# Side-chain swaps in a minibinder for phosphinothricin acetyltransferase

The target is a phosphinothricin acetyltransferase from the Bacteroidota/Chlorobiota group. Its site combines a helix, a nearby loop, and a stretch of strand and loop from late in the chain.

Target sequence: MNIHFKPIQESDFTKIKKIYDYYILTSTATFHTEPITIQELKESIYINHPIYLSFGIFREDEFIGFTYLCPYKKRQAYNRSAEITLYFQPEVTGKGIGKTVIQFMDREAKKIGLKNLLAVICAENMGSIQLFKKNDYVECAHFKNVGEKFERILDVVIYQKEL

Starting binder, 71 residues: SLSYDEIKENVGKIAKRMSRKKLRETVKDFADTFGLTDDFAKLYKELAPMRDKYIEENKEVLAAQEAAAAQ

Folding the sequences together gives this model.
Amino acid sequence: MNIHFKPIQESDFTKIKKIYDYYILTSTATFHTEPITIQELKESIYINHPIYLSFGIFREDEFIGFTYLCPYKKRQAYNRSAEITLYFQPEVTGKGIGKTVIQFMDREAKKIGLKNLLAVICAENMGSIQLFKKNDYVECAHFKNVGEKFERILDVVIYQKEL
Amino acid sequence: SLSYDEIKENVGKIAKRMSRKKLRETVKDFADTFGLTDDFAKLYKELAPMRDKYIEENKEVLAAQEAAAAQ
């Protein structure tokens, strides 16, 4: 698998917004229902943060996706945990790309001392759920009927890996 | 890439509760994102009546929600 990771830079946010907006309009992978602004993205995706790492994902110099850690919750007792997120351009194909990204992020999070990663996933997103399950994440929560998008009522699940 | 009709359908499902101003901004941003900038005015013109109809049909529920949010 020939992908590599570069820390996210300011110039990447236009590409990140385009990918995010695609999934906002077409899926329940995110519960946003409006285009996301670059300012809103910067509230979750940090540049050069020592703990909440963020990376562009590249294949042969092409930006094909991004991944990042953000705080699970703001109160300091949660600082041992982070939420993991990844998105790919919709046309990206290739077996094992998601696994490679998760394995990379698990290693980087462990190096910096994080103890838990949490993947927050809409329960109907079976591909995402299976990806995290195959990478040793375990379902730790199921929130019924907590979201609404596309005139459908949606559940949220959380998958957890202890590092 | 999404077509004009796909964008119209999806925006129609997620944006019914928006103000007219917010709807216009949302349609413009999506049109720009998907390379349909020249279709923005037509797309908004088709979606605004659908939004207006939803607001009228649901005004009691929406008024109650606005009152609760103001508390």

Every structure and change in binding here is computed, not measured. Each trial makes one or more swaps in the current lead, the best binder so far.

## Trial 1: lysine 13 to leucine

Problem: Determine whether predicted binding rises after changing lysine 13 to leucine.

Solution: No, it stays flat. In helix 1, either side chain rests against target Phe150, suggesting that leucine can stand in for lysine's hydrocarbon stem. The swap is not kept.

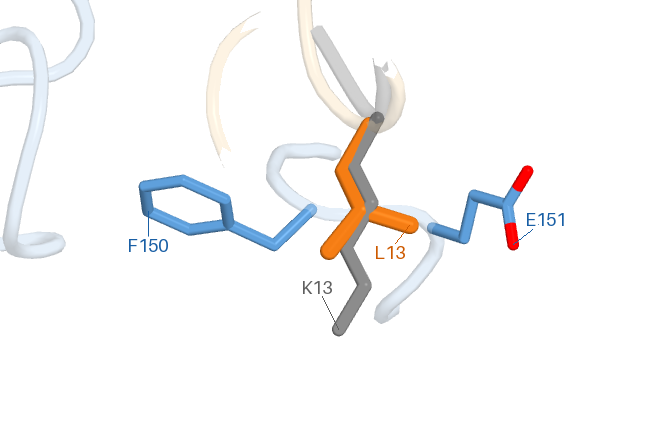
Lysine 13 to leucine, with the old side chain gray, the new one orange, and target Phe150 and Glu151 blue. Each close-up shows one of several predicted models, with close polar atoms joined by dashes; a bond that most other predictions lack is treated as absent in the text.

## Trial 2: alanine 15 to leucine, aspartate 29 to glutamate, phenylalanine 30 to leucine

Problem: How is this variant predicted to fare against the current lead?

Solution: It fares worse and is dropped. In the lead's helix 2, Asp29 touches target Pro35, and Phe30 meets target Leu25 and Pro35. Binder Ala15, in helix 1, has no steady contact. The variant cannot be placed reliably, so losing the aromatic ring is only one possible cause.

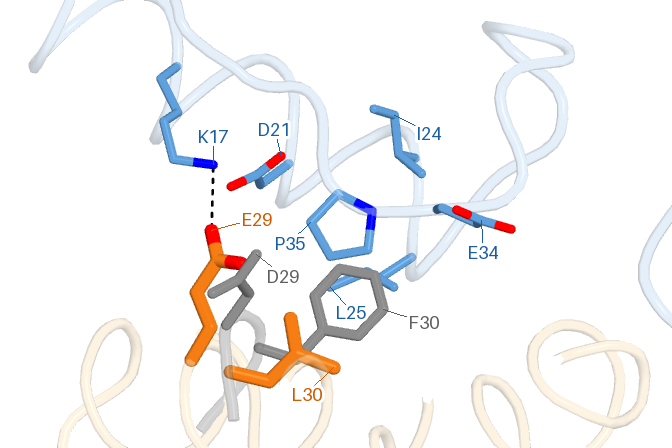
Phenylalanine 30 to leucine and aspartate 29 to glutamate, near target Leu25 and Pro35.

## Trial 3: asparagine 10 to histidine, lysine 16 to isoleucine, phenylalanine 34 to tryptophan

Problem: Would these swaps strengthen the binder's modelled grip?

Solution: No, they weaken it, and the lead stands. Binder Asn10 hydrogen-bonds to the backbone of target Leu25, loop residue Lys16 pairs with target Glu151, and Phe34 lies against target Tyr22 and Leu25. Isoleucine cannot keep that salt bridge, but the variant's position is uncertain and no swap can be blamed alone.

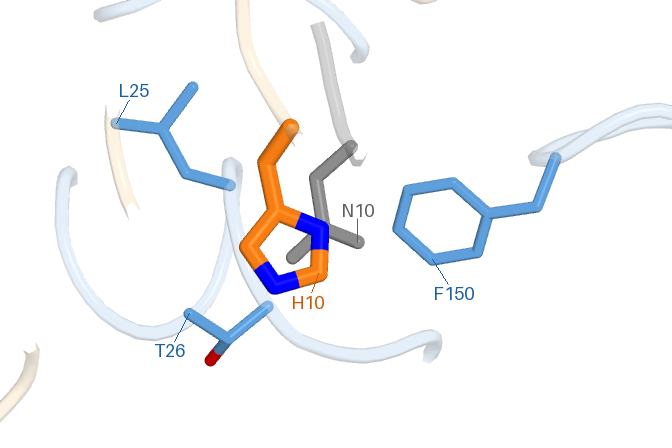
Asparagine 10 to histidine, beside target Leu25, Thr26 and Phe150.

## Trial 4: leucine 2 to valine

Problem: Is predicted binding enhanced by leucine 2 to valine?

Solution: No, it is essentially unaltered. Early in helix 1, valine keeps target Leu25 and trades target Thr26 for Tyr22. Binder Thr33 and Phe34 gain target Lys18 and Asp21 respectively, while binder Ile7 loses target Leu25. These shifts may cancel out, and leucine stays.

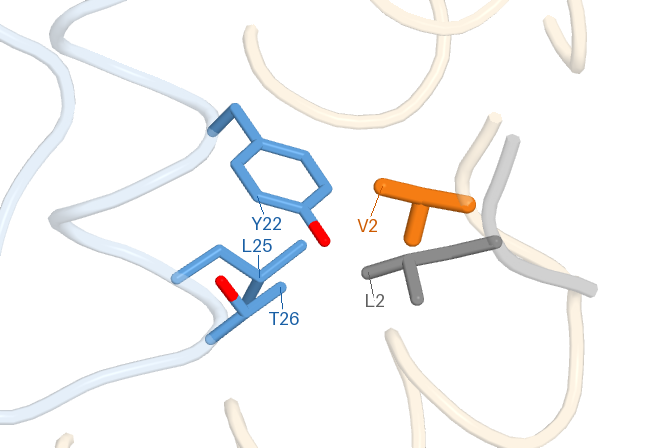
Leucine 2 to valine, with target Tyr22, Leu25 and Thr26.

## Trial 5: serine 1 to histidine, threonine 33 to histidine, phenylalanine 34 to tyrosine

Problem: Is it true that these swaps would leave predicted binding unaffected?

Solution: No, it would drop, so none is kept. In the lead, Ser1 has no steady partner, Thr33 grazes target Lys18 and Asp21, and Phe34 meets target Tyr22 and Leu25. Larger polar groups on helix 2 may fit poorly there, though the variant has no dependable placement to show it.

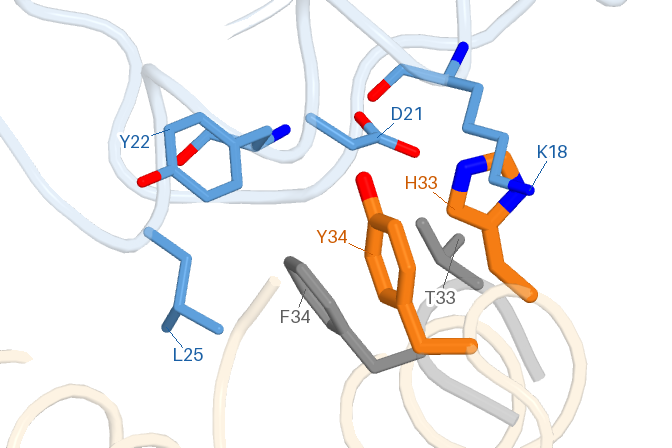
Phenylalanine 34 to tyrosine and threonine 33 to histidine, overlaid on the earlier pose near target Lys18, Asp21, Tyr22 and Leu25.

## Trial 6: lysine 22 to tyrosine

Problem: If the binder carried lysine 22 to tyrosine, would its predicted binding get stronger?

Solution: No, it would weaken instead. Binder Lys22, in helix 2, forms a salt bridge with target Glu34. Where tyrosine would sit is unclear, but its lack of positive charge plausibly explains the loss. Lysine stays.

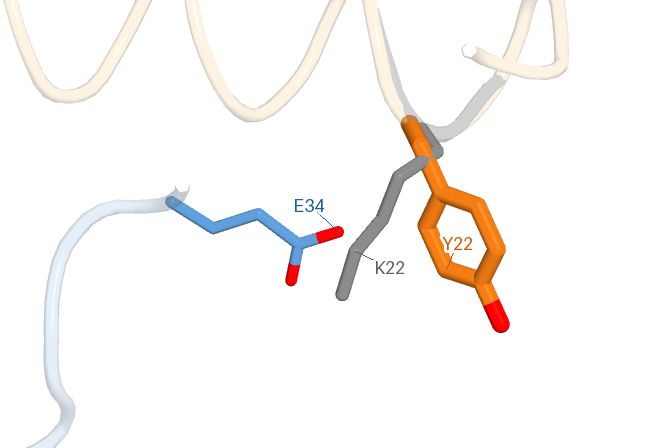
Lysine 22 to tyrosine, overlaid on the earlier pose beside target Glu34.

## Trial 7: aspartate 29 to glycine

Problem: Determine whether computed binding rises after changing aspartate 29 to glycine.

Solution: Yes, it rises greatly, and this becomes the current lead. Aspartate rests on target Pro35, which glycine only brushes. Binder Leu2, Phe30 and Thr33 gain target Tyr22, Glu34 and Lys18 respectively. Binder Asn10 loses its hydrogen bond and its contact with target Phe150, and binder Phe34 leaves target Leu25. Glycine usually destabilizes helices, but removing this side chain may let helix 2 settle more favorably.

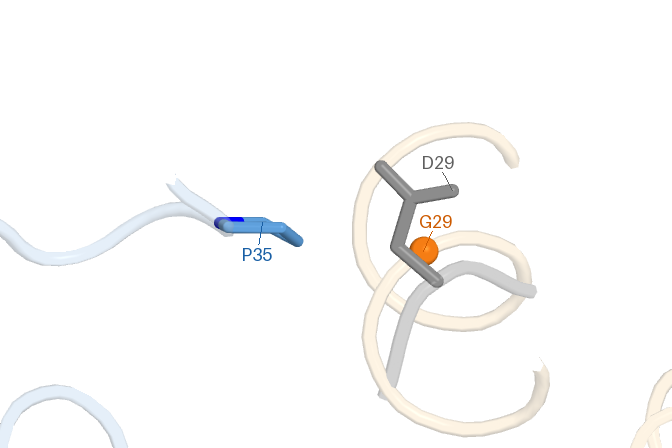
Aspartate 29 to glycine, beside target Pro35.

## Trial 8: serine 3 to isoleucine, isoleucine 14 to leucine, glutamate 25 to arginine

Problem: How is this variant expected to fare against the current lead?

Solution: It fares better, and all three swaps carry forward. Two previously unengaged binder positions join in: Ile3 in helix 1 meets target Tyr22, and Arg25 in helix 2 forms a salt bridge with target Glu34. Binder Leu14 keeps isoleucine's target partners, Thr33, Lys149 and Phe150.

Binder Leu2 leaves the interface, Glu6 takes over target Leu25 and Thr26, and binder Asn10 regains its hydrogen bond. Both the new nonpolar contact and the charge pairing may help, but neither is tested alone.

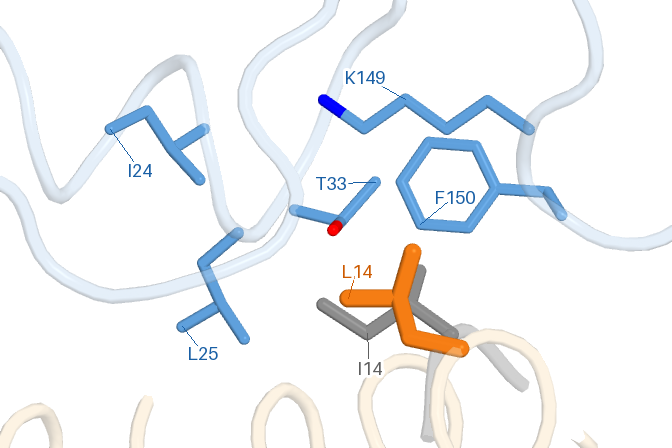
Isoleucine 14 to leucine, near target Thr33, Lys149 and Phe150.

## Trial 9: lysine 22 to arginine

Problem: Would lysine 22 to arginine strengthen the predicted grip?

Solution: No, binding stays roughly where it was. Arginine preserves the salt bridge to target Glu34 and adds a hydrogen bond to target Thr33. The shared positive charge seems to be what counts, and lysine remains.

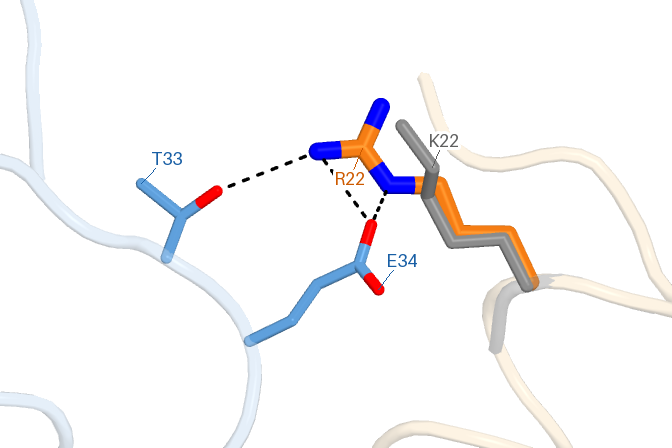
Lysine 22 to arginine, with target Thr33 and Glu34.

## Trial 10: alanine 63 to aspartate

Problem: Is modelled binding enhanced by alanine 63 to aspartate?

Solution: No, it is essentially unaltered. Neither residue at this helix 4 position steadily touches the target. Binder Asn10 stops nestling against target Leu25, at no evident cost. The lead is unchanged.

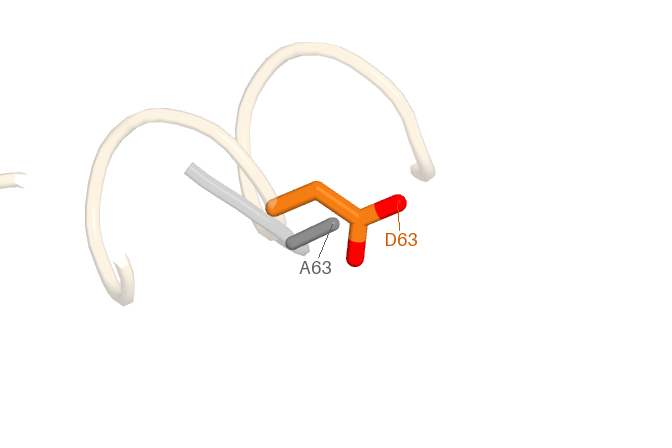
Alanine 63 to aspartate, with the old binder overlaid on the new pose and no target residue near enough to draw.

## Trial 11: lysine 13 to tryptophan

Problem: Is it true that lysine 13 to tryptophan would leave computed binding unaffected?

Solution: No, it would drop. Both side chains reach target Phe150 and Glu151. Binder Asn10 loses its packing against target Leu25, but that is harmless in trial 10, so the contacts do not explain the drop. The swap is discarded.

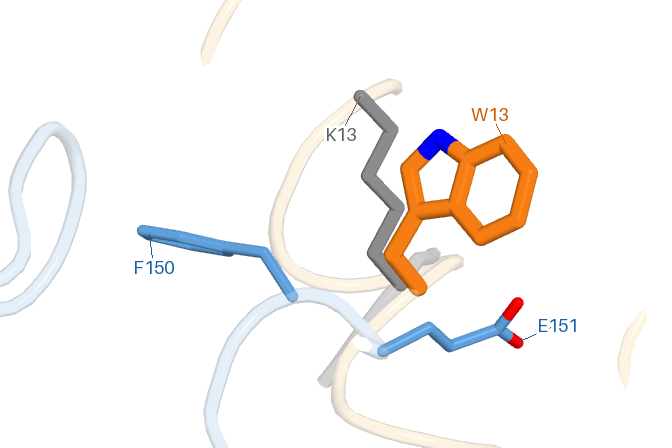
Lysine 13 to tryptophan, beside target Phe150 and Glu151.

## Trial 12: lysine 13 to glutamate

Problem: If the binder carried lysine 13 to glutamate, would predicted binding get stronger?

Solution: No, it would weaken. Glutamate only skims target Phe150 and Glu151, although binder Thr33 gains a hydrogen bond to target Lys17. Since leucine is tolerated in trial 1, lost packing or an acid near Glu151 is a likelier cause than the missing positive charge. Lysine stays.

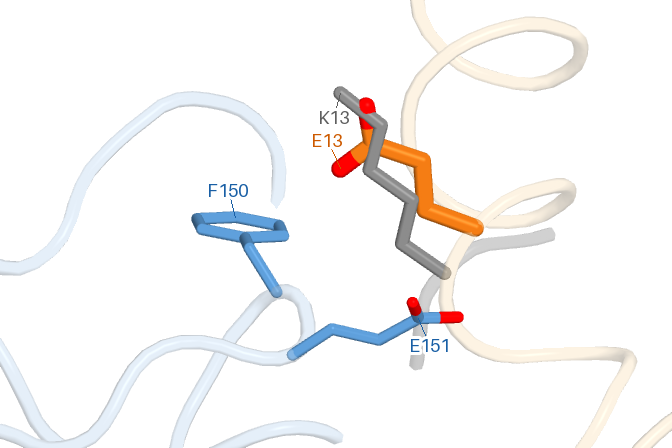
Lysine 13 to glutamate, beside target Phe150 and Glu151.

## Trial 13: asparagine 10 to glycine, glycine 29 to glutamate, phenylalanine 30 to leucine

Problem: Determine whether predicted binding rises after these swaps.

Solution: No, it falls steeply, and the lead holds. Binder Gly10 loses the hydrogen bond to target Leu25. Binder Glu29 meets target Pro35 and pairs with Lys17, but sits near the target's like-charged Asp21. Binder Leu30 keeps target Leu25 and Pro35 while giving up the ring's reach to Asp21, Ile24 and Glu34. Helix 1 contacts also rearrange, and any of these changes may contribute.

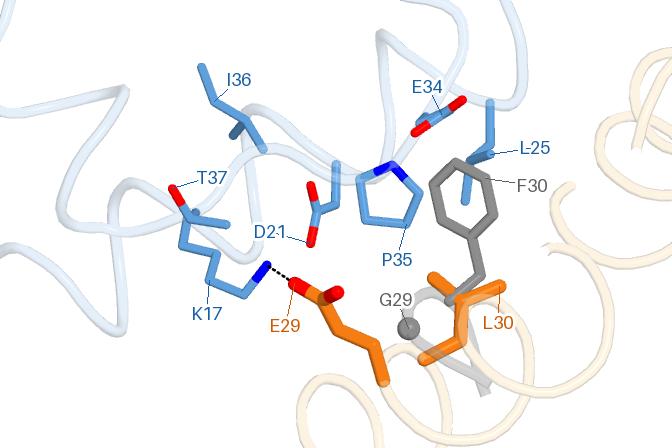
Phenylalanine 30 to leucine and glycine 29 to glutamate, near target Lys17, Asp21, Leu25 and Pro35.

## Trial 14: lysine 59 to proline

Problem: How is lysine 59 to proline predicted to fare against the current lead?

Solution: It fares better and becomes the current lead. Neither residue at this helix 4 position has a steady target contact, and binder Asn10 merely loses its packing against target Leu25. Proline restricts backbone shape and may act indirectly, but the contacts leave the gain unexplained.

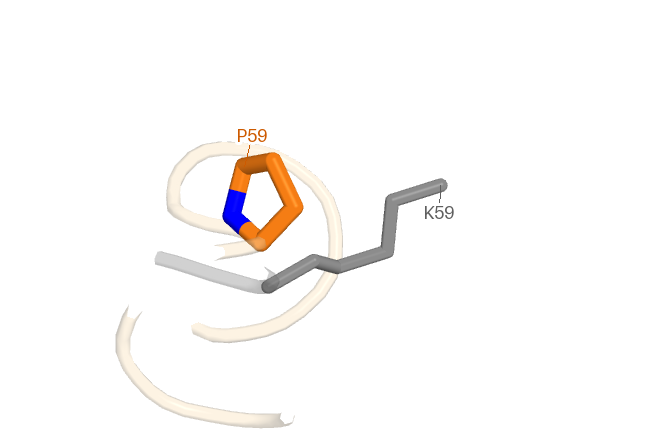
Lysine 59 to proline, with no target residue close enough to draw.

## Trial 15: threonine 26 to isoleucine, phenylalanine 30 to leucine, phenylalanine 34 to glutamate

Problem: Would these swaps strengthen the modelled grip?

Solution: No, they weaken it severely and are dropped. In the lead, Thr26 touches target Pro35, Phe30 spans the target's helix and loop, and Phe34 covers target Lys18, Asp21 and Tyr22. No trustworthy arrangement emerges for the variant. Removing both rings and adding an acid near target Asp21 may undermine helix 2's hold.

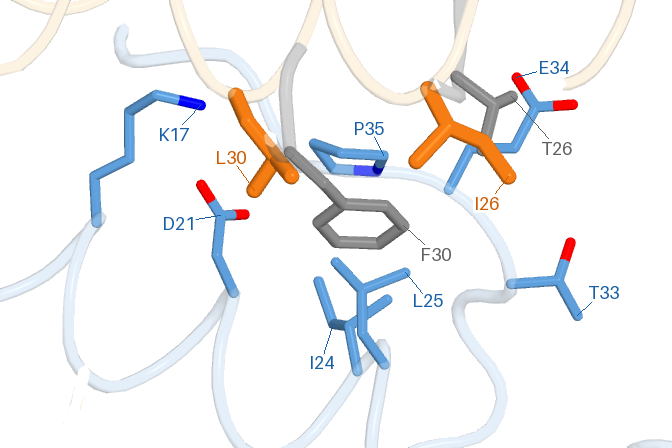
Phenylalanine 30 to leucine and threonine 26 to isoleucine, near target Asp21, Ile24, Leu25, Glu34 and Pro35.

## Trial 16: isoleucine 3 to leucine, lysine 22 to arginine, glycine 29 to serine

Problem: Is predicted binding enhanced in this variant?

Solution: No, it is greatly diminished, and the lead stands. Binder Leu3 still meets target Tyr22, Arg22 pairs with target Glu34 without lying against it, and Ser29 rests on target Pro35. Binder Glu6 loses target Leu25 and Thr26, and binder Phe34 loses target Lys18. Arginine alone is neutral in trial 9, so restoring a side chain at position 29 is a plausible cause, though Leu3 may contribute.

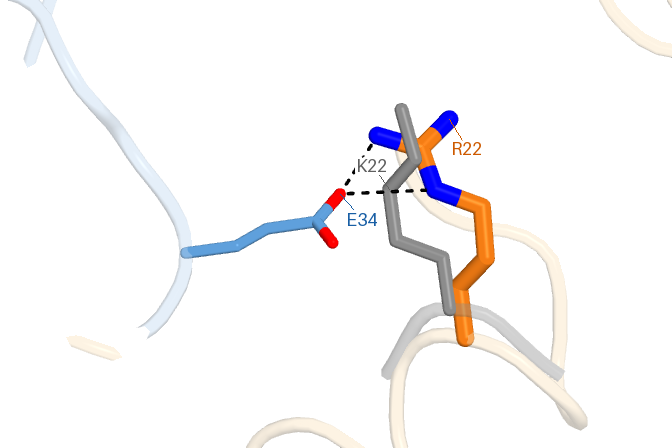
Lysine 22 to arginine, beside target Glu34.

## What this target wants from a binder

The overall best design comes from trial 14, with a confidently modelled interface and far better predicted binding than the start. It carries serine 3 to isoleucine, isoleucine 14 to leucine, glutamate 25 to arginine, aspartate 29 to glycine and lysine 59 to proline.

Final sequence: SLIYDEIKENVGKLAKRMSRKKLRRTVKGFADTFGLTDDFAKLYKELAPMRDKYIEENPEVLAAQEAAAAQ

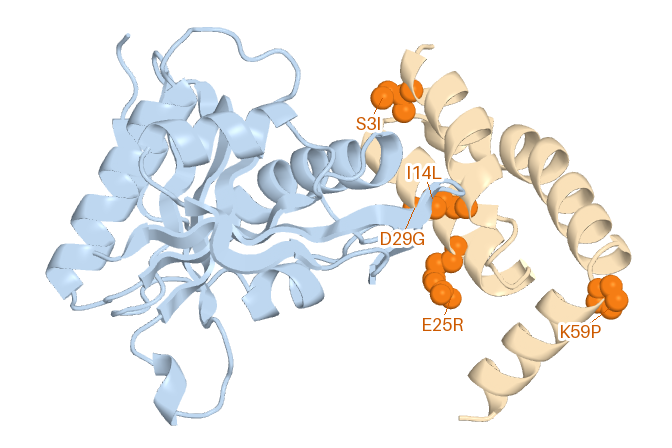
The final complex, with the target pale blue, the binder pale orange, and side chains that differ from the start as orange spheres.

On binder helix 2, the predictions favor glycine at 29, beside target Pro35, and positive side chains at 22 and 25, facing target Glu34. Phenylalanines at binder positions 30 and 34 cover the target helix. Every variant replacing either is predicted to bind worse, though always with other swaps present.

On helix 1, the favored design sets nonpolar Ile3 against target Tyr22 and Leu14 against target Thr33 and Phe150, while binder Asn10 hydrogen-bonds to the backbone of target Leu25. The binder's loop residues Lys16 and Arg17 pair with target Glu151 and Glu148 respectively. Binder Pro59 helps for reasons that remain unclear.

The predictions argue against aspartate, and probably other side chains, at binder position 29, against tyrosine at 22, and against tryptophan or glutamate at 13.